# Minibinder variants against an XRE family transcriptional regulator

The target was an XRE family transcriptional regulator, possibly a single domain of it.

Target sequence: MTQKEFEERTGWSVTAEVYANIEKVYMNTNLDKDAFCRAYKKAPQVLSELEKQTVLVRELFEERRMMANFLIEQAEKWSASDLRDKAISMIGEKEYLRRKIERGFNLWEVDKDLLLELLKV

Starting minibinder, 85 residues: SNSSEEDKNESVMAVTLAFLSLEALKGGNTDSAESAISILEQNPKYPEAVRILRDAKRRFVSGELSMSGVEDAVARALRAIRNAR

Here is the predicted structure of the unmutated complex.
């Protein structure tokens, strides 16, 4: 098919170099013009939806990290082991220790015990 | 040069090829499905998607996999394409 026809059918605007590759793929698949253009038109919408799912998962992880950081700070401020335990339940032992060290907090005795246990293998 | 635009065009073509393999199998055209998969294989970035699609084609042609199973395999291949970016 022609580049003009492809752009009309799909609503895409592409360079001549990009279209040369699209035409090669079209000719090599031996599928009709309607099937090819329908698949190509659909693909960006599918990618956008997959990307939205990835962004949502990242946002949920960021929210969880922010809450854990807050709990670590409050546990340090009030010497509250229940807040420490909650932070650990949210992000895991390794990430809890990493964040506490990164934030410049001294390790509690129970944190040192935890670190030694993780290093045993 | 805009490498982000090239990556987008590359991903759009990969997804298109996955859909073309499905459309070909729906129409009973195994050779066109293999052609689409082989073109996708020319880009070494998507080996997992190629594996999934080629396996689904083989199992569908043998009668081992239903069309619904092929559609599920295409969905897995699309996620593999996304994850390869």
């Amino acid at each position: 098919m022609t580049q003009k026809e492809f752009e009309e059918r799909t609503g895409w605007s592409v360079t001549a170099e990009v279209y040369a590759n699209i035409e090669k793929v079209y000719m090599n698949t031996n599928l009709d013009k309607d099937a090819f253009c329908r698949a190509y038109k659909k693909a960006p919408q599918v990618l956008s939806e997959l990307e939205k799912q990835t962004v949502l998962v990242r946002e949920l992880f960021e929210e969880r990290r922010m809450m854990a950081n807050f709990l670590i700070e409050q546990a340090e401020k009030w010497s509250a082991s229940d807040l420490r335990d909650k932070a650990i339940s949210m992000i895991g032992e390794k990430e809890y220790l990493r964040r506490k060290i990164e934030r410049g907090f001294n390790l509690w005795e129970v944190d040192k015990d935890l670190l030694l246990e993780l290093l045993k293998v | 040069s805009n490498s982000s635009e090239e990556d987008k065009n590359e991903s759009v073509m990969a997804v298109t090829l996955a859909f073309l393999s499905l459309e070909a199998l729906k129409g009973g055209n195994t050779d066109s499905a293999e052609s689409a998969i082989s073109i996708l294989e020319q880009n070494p970035k998507y080996p997992e998607a190629v594996r999934i699609l080629r396996d689904a084609k083989r199992r569908f042609v043998s009668g081992e996999l239903s069309m619904s199973g092929v559609e599920d395999a295409v969905a897995r291949a699309l996620r593999a394409i996304r994850n390869a970016r």

The site lay mainly on target helices flanking the N30–L31 loop and mixed hydrophobic with charged side chains. Binder helix 1 made most of the starting contacts. Nothing was measured: all structures and binding outcomes were computed. Each round made one binder replacement in the reference, the best design up to that point.

## Round 1: T to E at position 16

Binding was assessed for T to E at position 16 and predicted to be far weaker than that of the starting reference. In helix 1, threonine had rested against target A39 and Y40; with glutamate, the binder could not be placed reliably. Burying a charge there was probably costly. Threonine stayed.

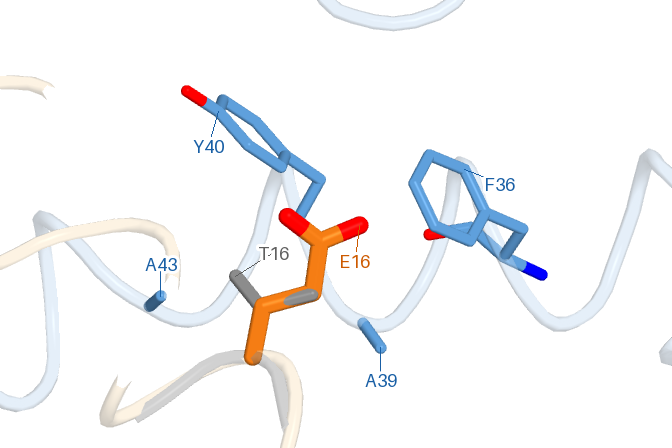
T to E at position 16, overlaid on the earlier pose, with the old side chain gray, the new orange, and target F36, A39, Y40 and A43 blue. Only one of the repeated predictions is pictured each time, with dashes for its possible hydrogen bonds; the text goes by what most predictions agree on, which may be fewer bonds.

## Round 2: V to T at position 12

For V to T at position 12, the computed result was a loss in binding. The helix 1 valine had touched target W12, Y40 and P44, whereas the variant's placement was uncertain. Threonine is similar in shape, so its polar hydroxyl was the likely liability. Valine was kept.

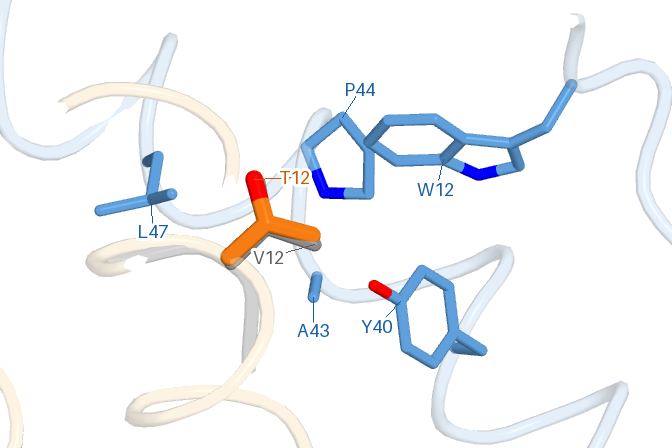
V to T at position 12, with target W12, Y40, P44 and L47.

## Round 3: R to W at position 82

R to W at position 82 was flagged as binding far more tightly in the prediction. From helix 4, arginine had contacted target L50. Tryptophan spread across target L47, L50 and E51 and hydrogen-bonded to T54, its broad ring plausibly covering the leucines better. Binder F19 also gained target A39, and binder R79 a hydrogen bond to target Q53. This variant became the reference.

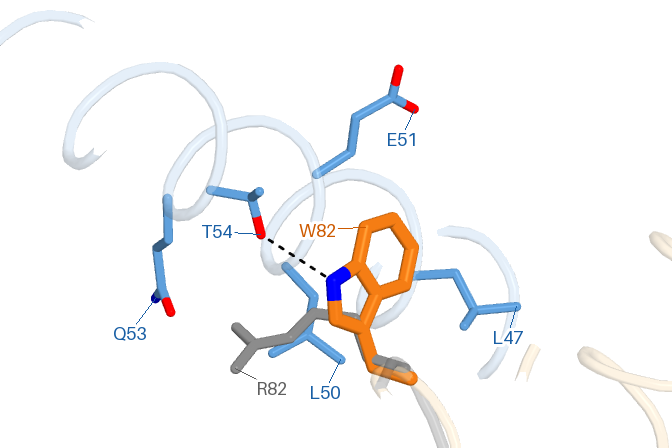
R to W at position 82, with target L47, L50, E51 and T54.

## Round 4: M to I at position 13

M to I at position 13 was logged with predicted binding on par with the reference. This helix 1 residue kept target V25 but lost I22 and Y40. Other changes may have balanced out: binder N9, T16 and L20 gained contacts, while binder S32 and I39 lost some. Methionine stayed.

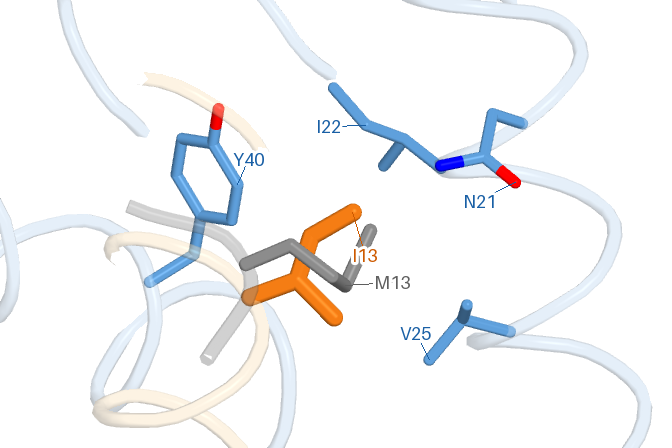
M to I at position 13, with target I22, V25 and Y40.

## Round 5: R to N at position 79

Evaluated with R to N at position 79, the binder was predicted to hold about as strongly. Arginine's hydrogen bond from helix 4 to target Q53 disappeared, and asparagine only grazed target L50. That bond apparently contributed little, as is common where water competes. The reference stood.

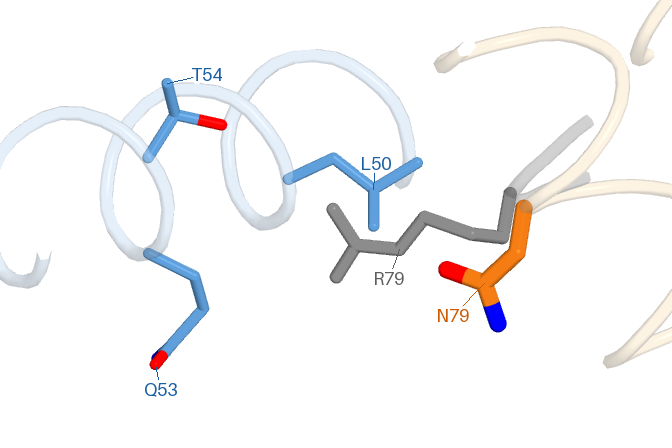
R to N at position 79, with target L50, Q53 and T54.

## Round 6: L to F at position 78

With L to F at position 78, the complex was expected to form about as readily. The helix 4 leucine had only skimmed target V46 and L50. Phenylalanine met V46 more fully, without evident benefit, and was not carried forward.

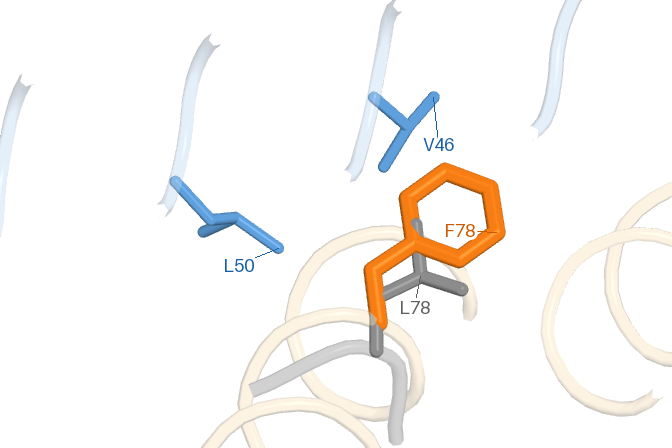
L to F at position 78, with target V46 and L50.

## Round 7: L to E at position 78

Modelled binding for L to E at position 78 was on par with the reference. Glutamate also leaned on target V46, which leucine had only brushed. Tolerance of aliphatic, aromatic and charged side chains suggested a partly exposed rim position. Leucine remained.

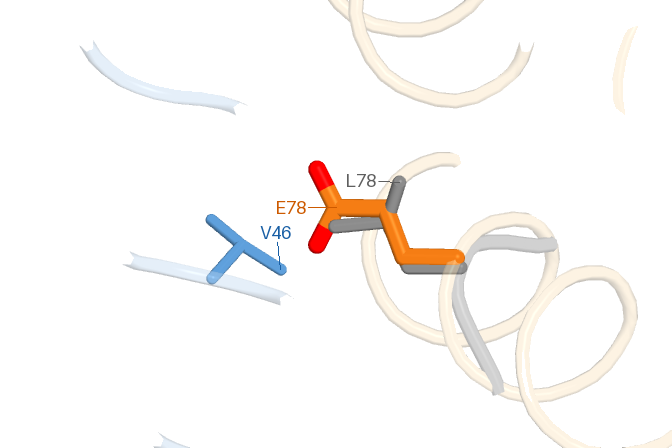
L to E at position 78, with target V46.

## Round 8: I to T at position 39

Examining I to T at position 39 gave a predicted loss in binding. Both residues reached target V25 from helix 2, but threonine offers less hydrophobic surface, a possible cause. Although binder L17 and S35 gained contacts, binder F19 lost target A39, and binder S32 lost its hydrogen bond to target T29. Isoleucine was kept.

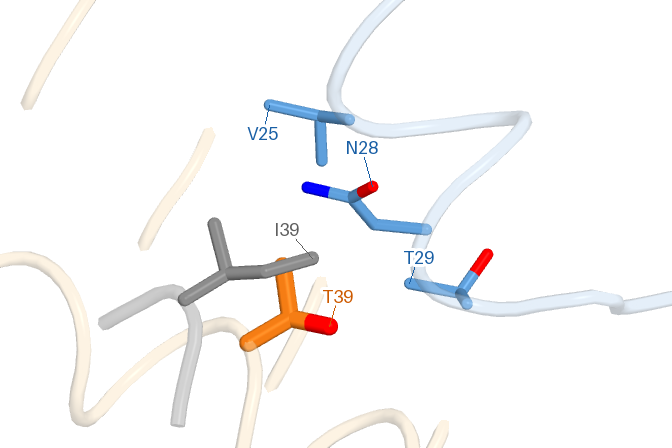
I to T at position 39, with target V25, N28 and T29.

## Round 9: T to F at position 16

The prediction flagged T to F at position 16 as tighter than the reference. Phenylalanine kept threonine's contacts with target A39 and Y40 and added V25 and F36, probably filling an aromatic-lined hollow. Along helix 1, binder M13, L17 and F19 gained target N21, V25 and A43, respectively. The variant, carrying F16 and W82, became the reference.

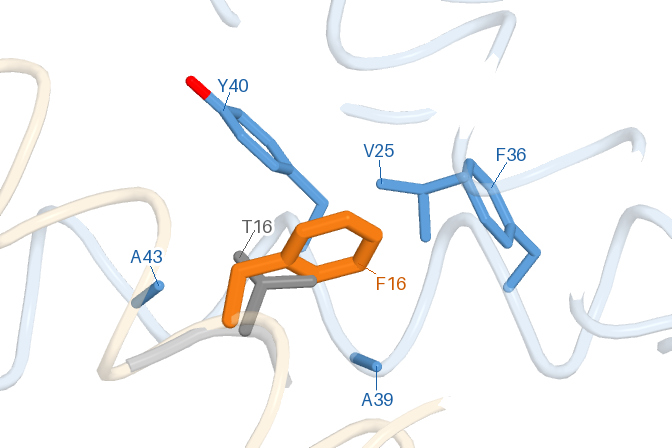
T to F at position 16, with target V25, F36, A39 and Y40.

## Round 10: F to W at position 19

F to W at position 19 was logged with looser predicted binding. Phenylalanine in helix 1 had lain against target A39, K42, A43 and V46. Tryptophan lost A43, although binder V15 and L78 gained target V46. The larger ring perhaps seated less well, and phenylalanine stayed.

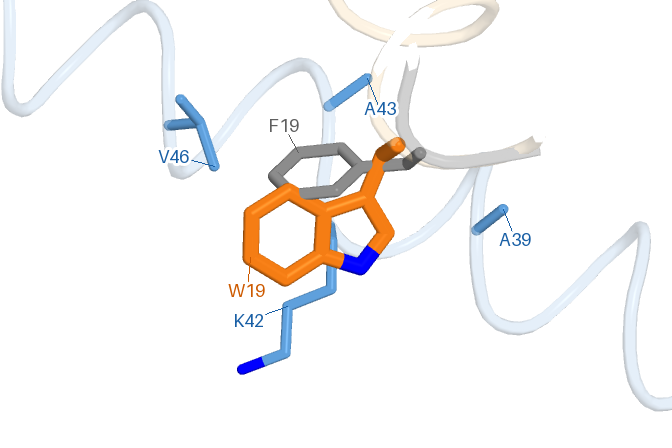
F to W at position 19, with target A39, K42, A43 and V46.

## Round 11: A to L at position 24

Evaluated with A to L at position 24, the design was predicted to bind far more weakly. The helix 1 alanine had touched L31 in the target loop. Leucine reached target T29 as well, but binder S32 lost its contact with L31, and binder S35 with T29. The added bulk may have crowded helix 2 away. Alanine remained.

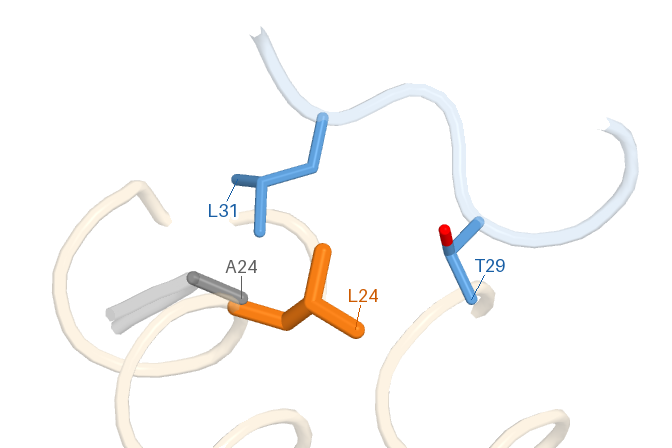
A to L at position 24, with target T29 and L31.

## Round 12: L to A at position 20

After L to A at position 20, the complex was expected to form less readily. From helix 1, leucine had bridged target T29, L31, F36 and A39. Alanine scarcely reached L31 and A39, presumably leaving a gap, and binder L17 and A24 also lost contacts. Leucine was kept.

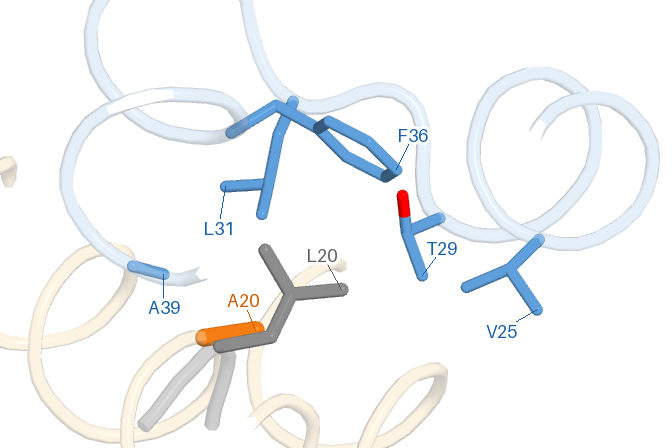
L to A at position 20, with target T29, L31, F36 and A39.

## Round 13: S to R at position 32

Computed binding for S to R at position 32 was far weaker than the reference's. The helix 2 serine had hydrogen-bonded to the backbone of target T29 and nestled against L31. The variant gave no dependable bound arrangement; arginine was probably too long for this close approach. Serine stayed.

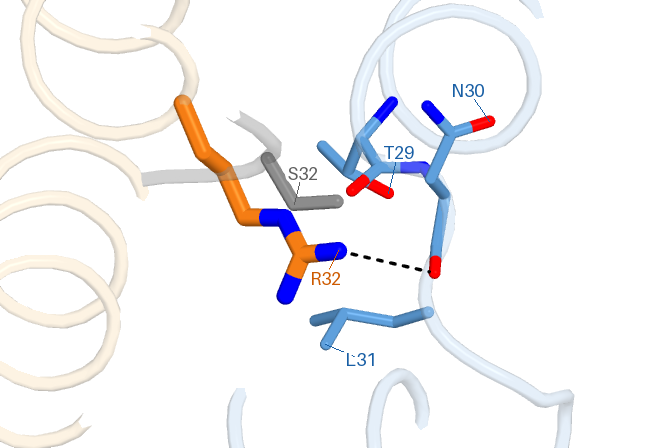
S to R at position 32, with target T29, N30 and L31.

## Round 14: T to A at position 30

For T to A at position 30, the predicted result was rough parity in binding. Neither residue at this helix 2 position engaged the target consistently, which likely explained the indifference. The reference was unchanged.

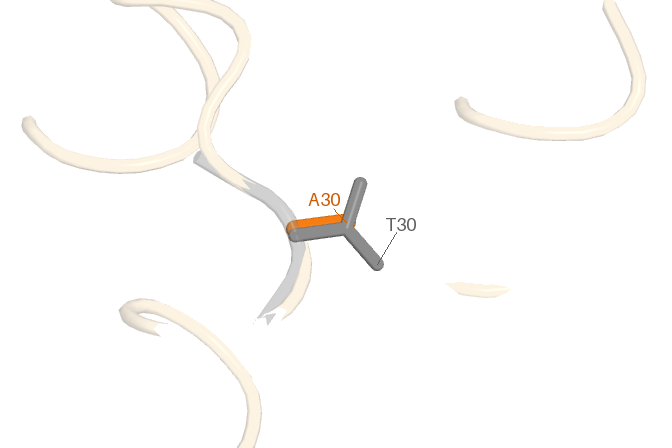
T to A at position 30, with no target residue near enough to draw.

## Round 15: W to F at position 82

W to F at position 82 was flagged as about equal in predicted binding. Phenylalanine touched target L50, E51 and T54 but gave up L47 and the hydrogen bond to T54, while binder R85 gained a salt bridge to target E51. Aromatic coverage seemed more important than that hydrogen bond, though the bridge may have compensated. Tryptophan remained.

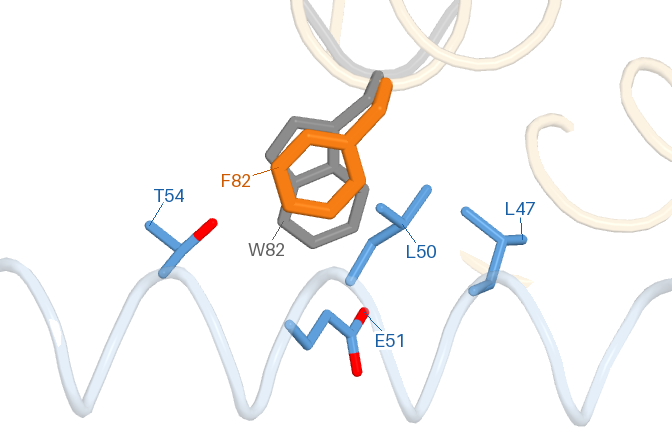
W to F at position 82, with target L47, L50, E51 and T54.

## Round 16: F to L at position 16

F to L at position 16 was logged with far looser modelled binding. Phenylalanine had fitted among target V25, F36, A39 and Y40, but the leucine variant had no trustworthy placement. Taken with threonine and glutamate, this suggested that the hollow favored a flat ring over hydrophobicity alone. Phenylalanine was kept.

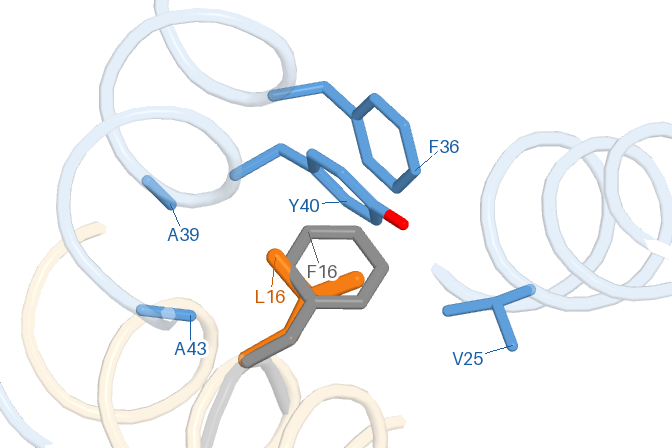
F to L at position 16, with target V25, F36, A39 and Y40.

## Round 17: E to R at position 23

Evaluated with E to R at position 23, the binder was predicted to hold far more weakly. The helix 1 glutamate had formed a salt bridge with target R38 and touched A39. Arginine put a positive charge beside R38, probably turning attraction into repulsion, and binder M13 lost target V25. Glutamate stayed.

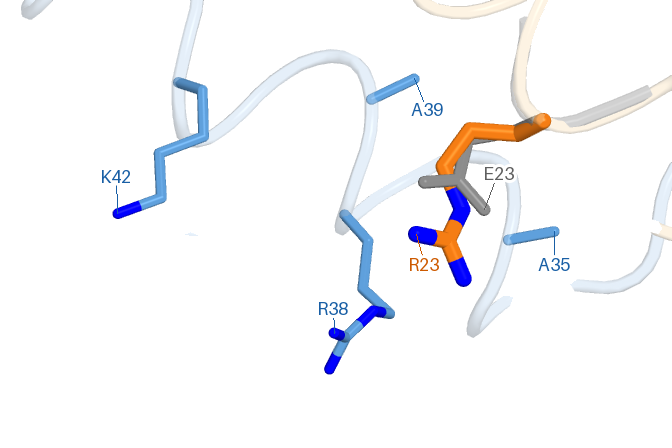
E to R at position 23, with target R38, A39 and K42.

## Round 18: S to L at position 11

With S to L at position 11, the complex was expected to form about as readily. Both side chains met target L47 from helix 1, and leucine's extra bulk found no new partner. Serine remained.

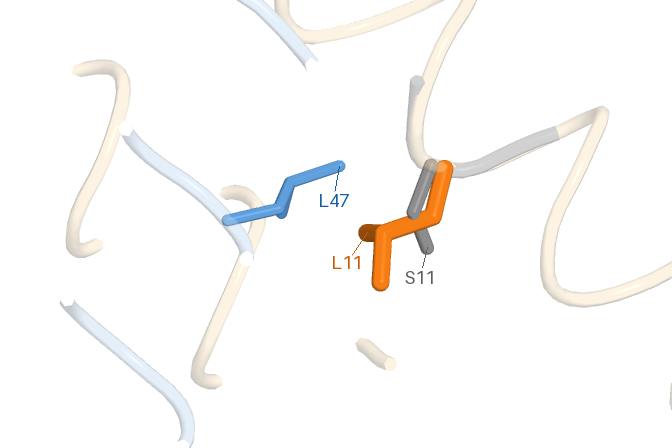
S to L at position 11, with target L47.

## The final design and the target's preferences

The best design combined R to W at position 82 with T to F at position 16. Its interface was modelled with confidence, and its predicted binding ranked far above the start's.

Final sequence: SNSSEEDKNESVMAVFLAFLSLEALKGGNTDSAESAISILEQNPKYPEAVRILRDAKRRFVSGELSMSGVEDAVARALRAIWNAR

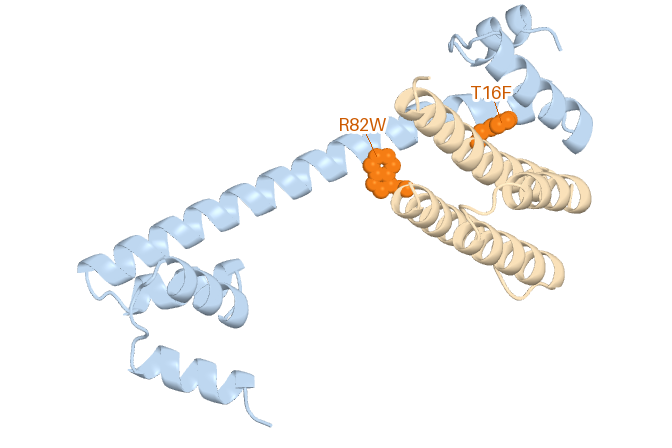
The final complex, with the target pale blue, the binder pale orange, and binder F16 and W82 as orange spheres.

The predictions favored a well-fitted hydrophobic face on binder helix 1: valine at 12, phenylalanine at 16 against target F36 and Y40, phenylalanine rather than tryptophan at 19, and leucine at 20. Around it, they favored an aromatic ring at binder 82 over target L50, isoleucine at binder 39 against target V25, and glutamate at binder 23 opposite target R38. Beside the target loop, the small binder residues A24 and S32 fared best. Binder positions 11, 13, 30, 78 and 79 tolerated the replacements tried.

The predictions argued against added polarity at binder positions 12 or 39, a charged or non-aromatic side chain at 16, truncation at 20, positive charge at 23, and bulk at 24 or 32.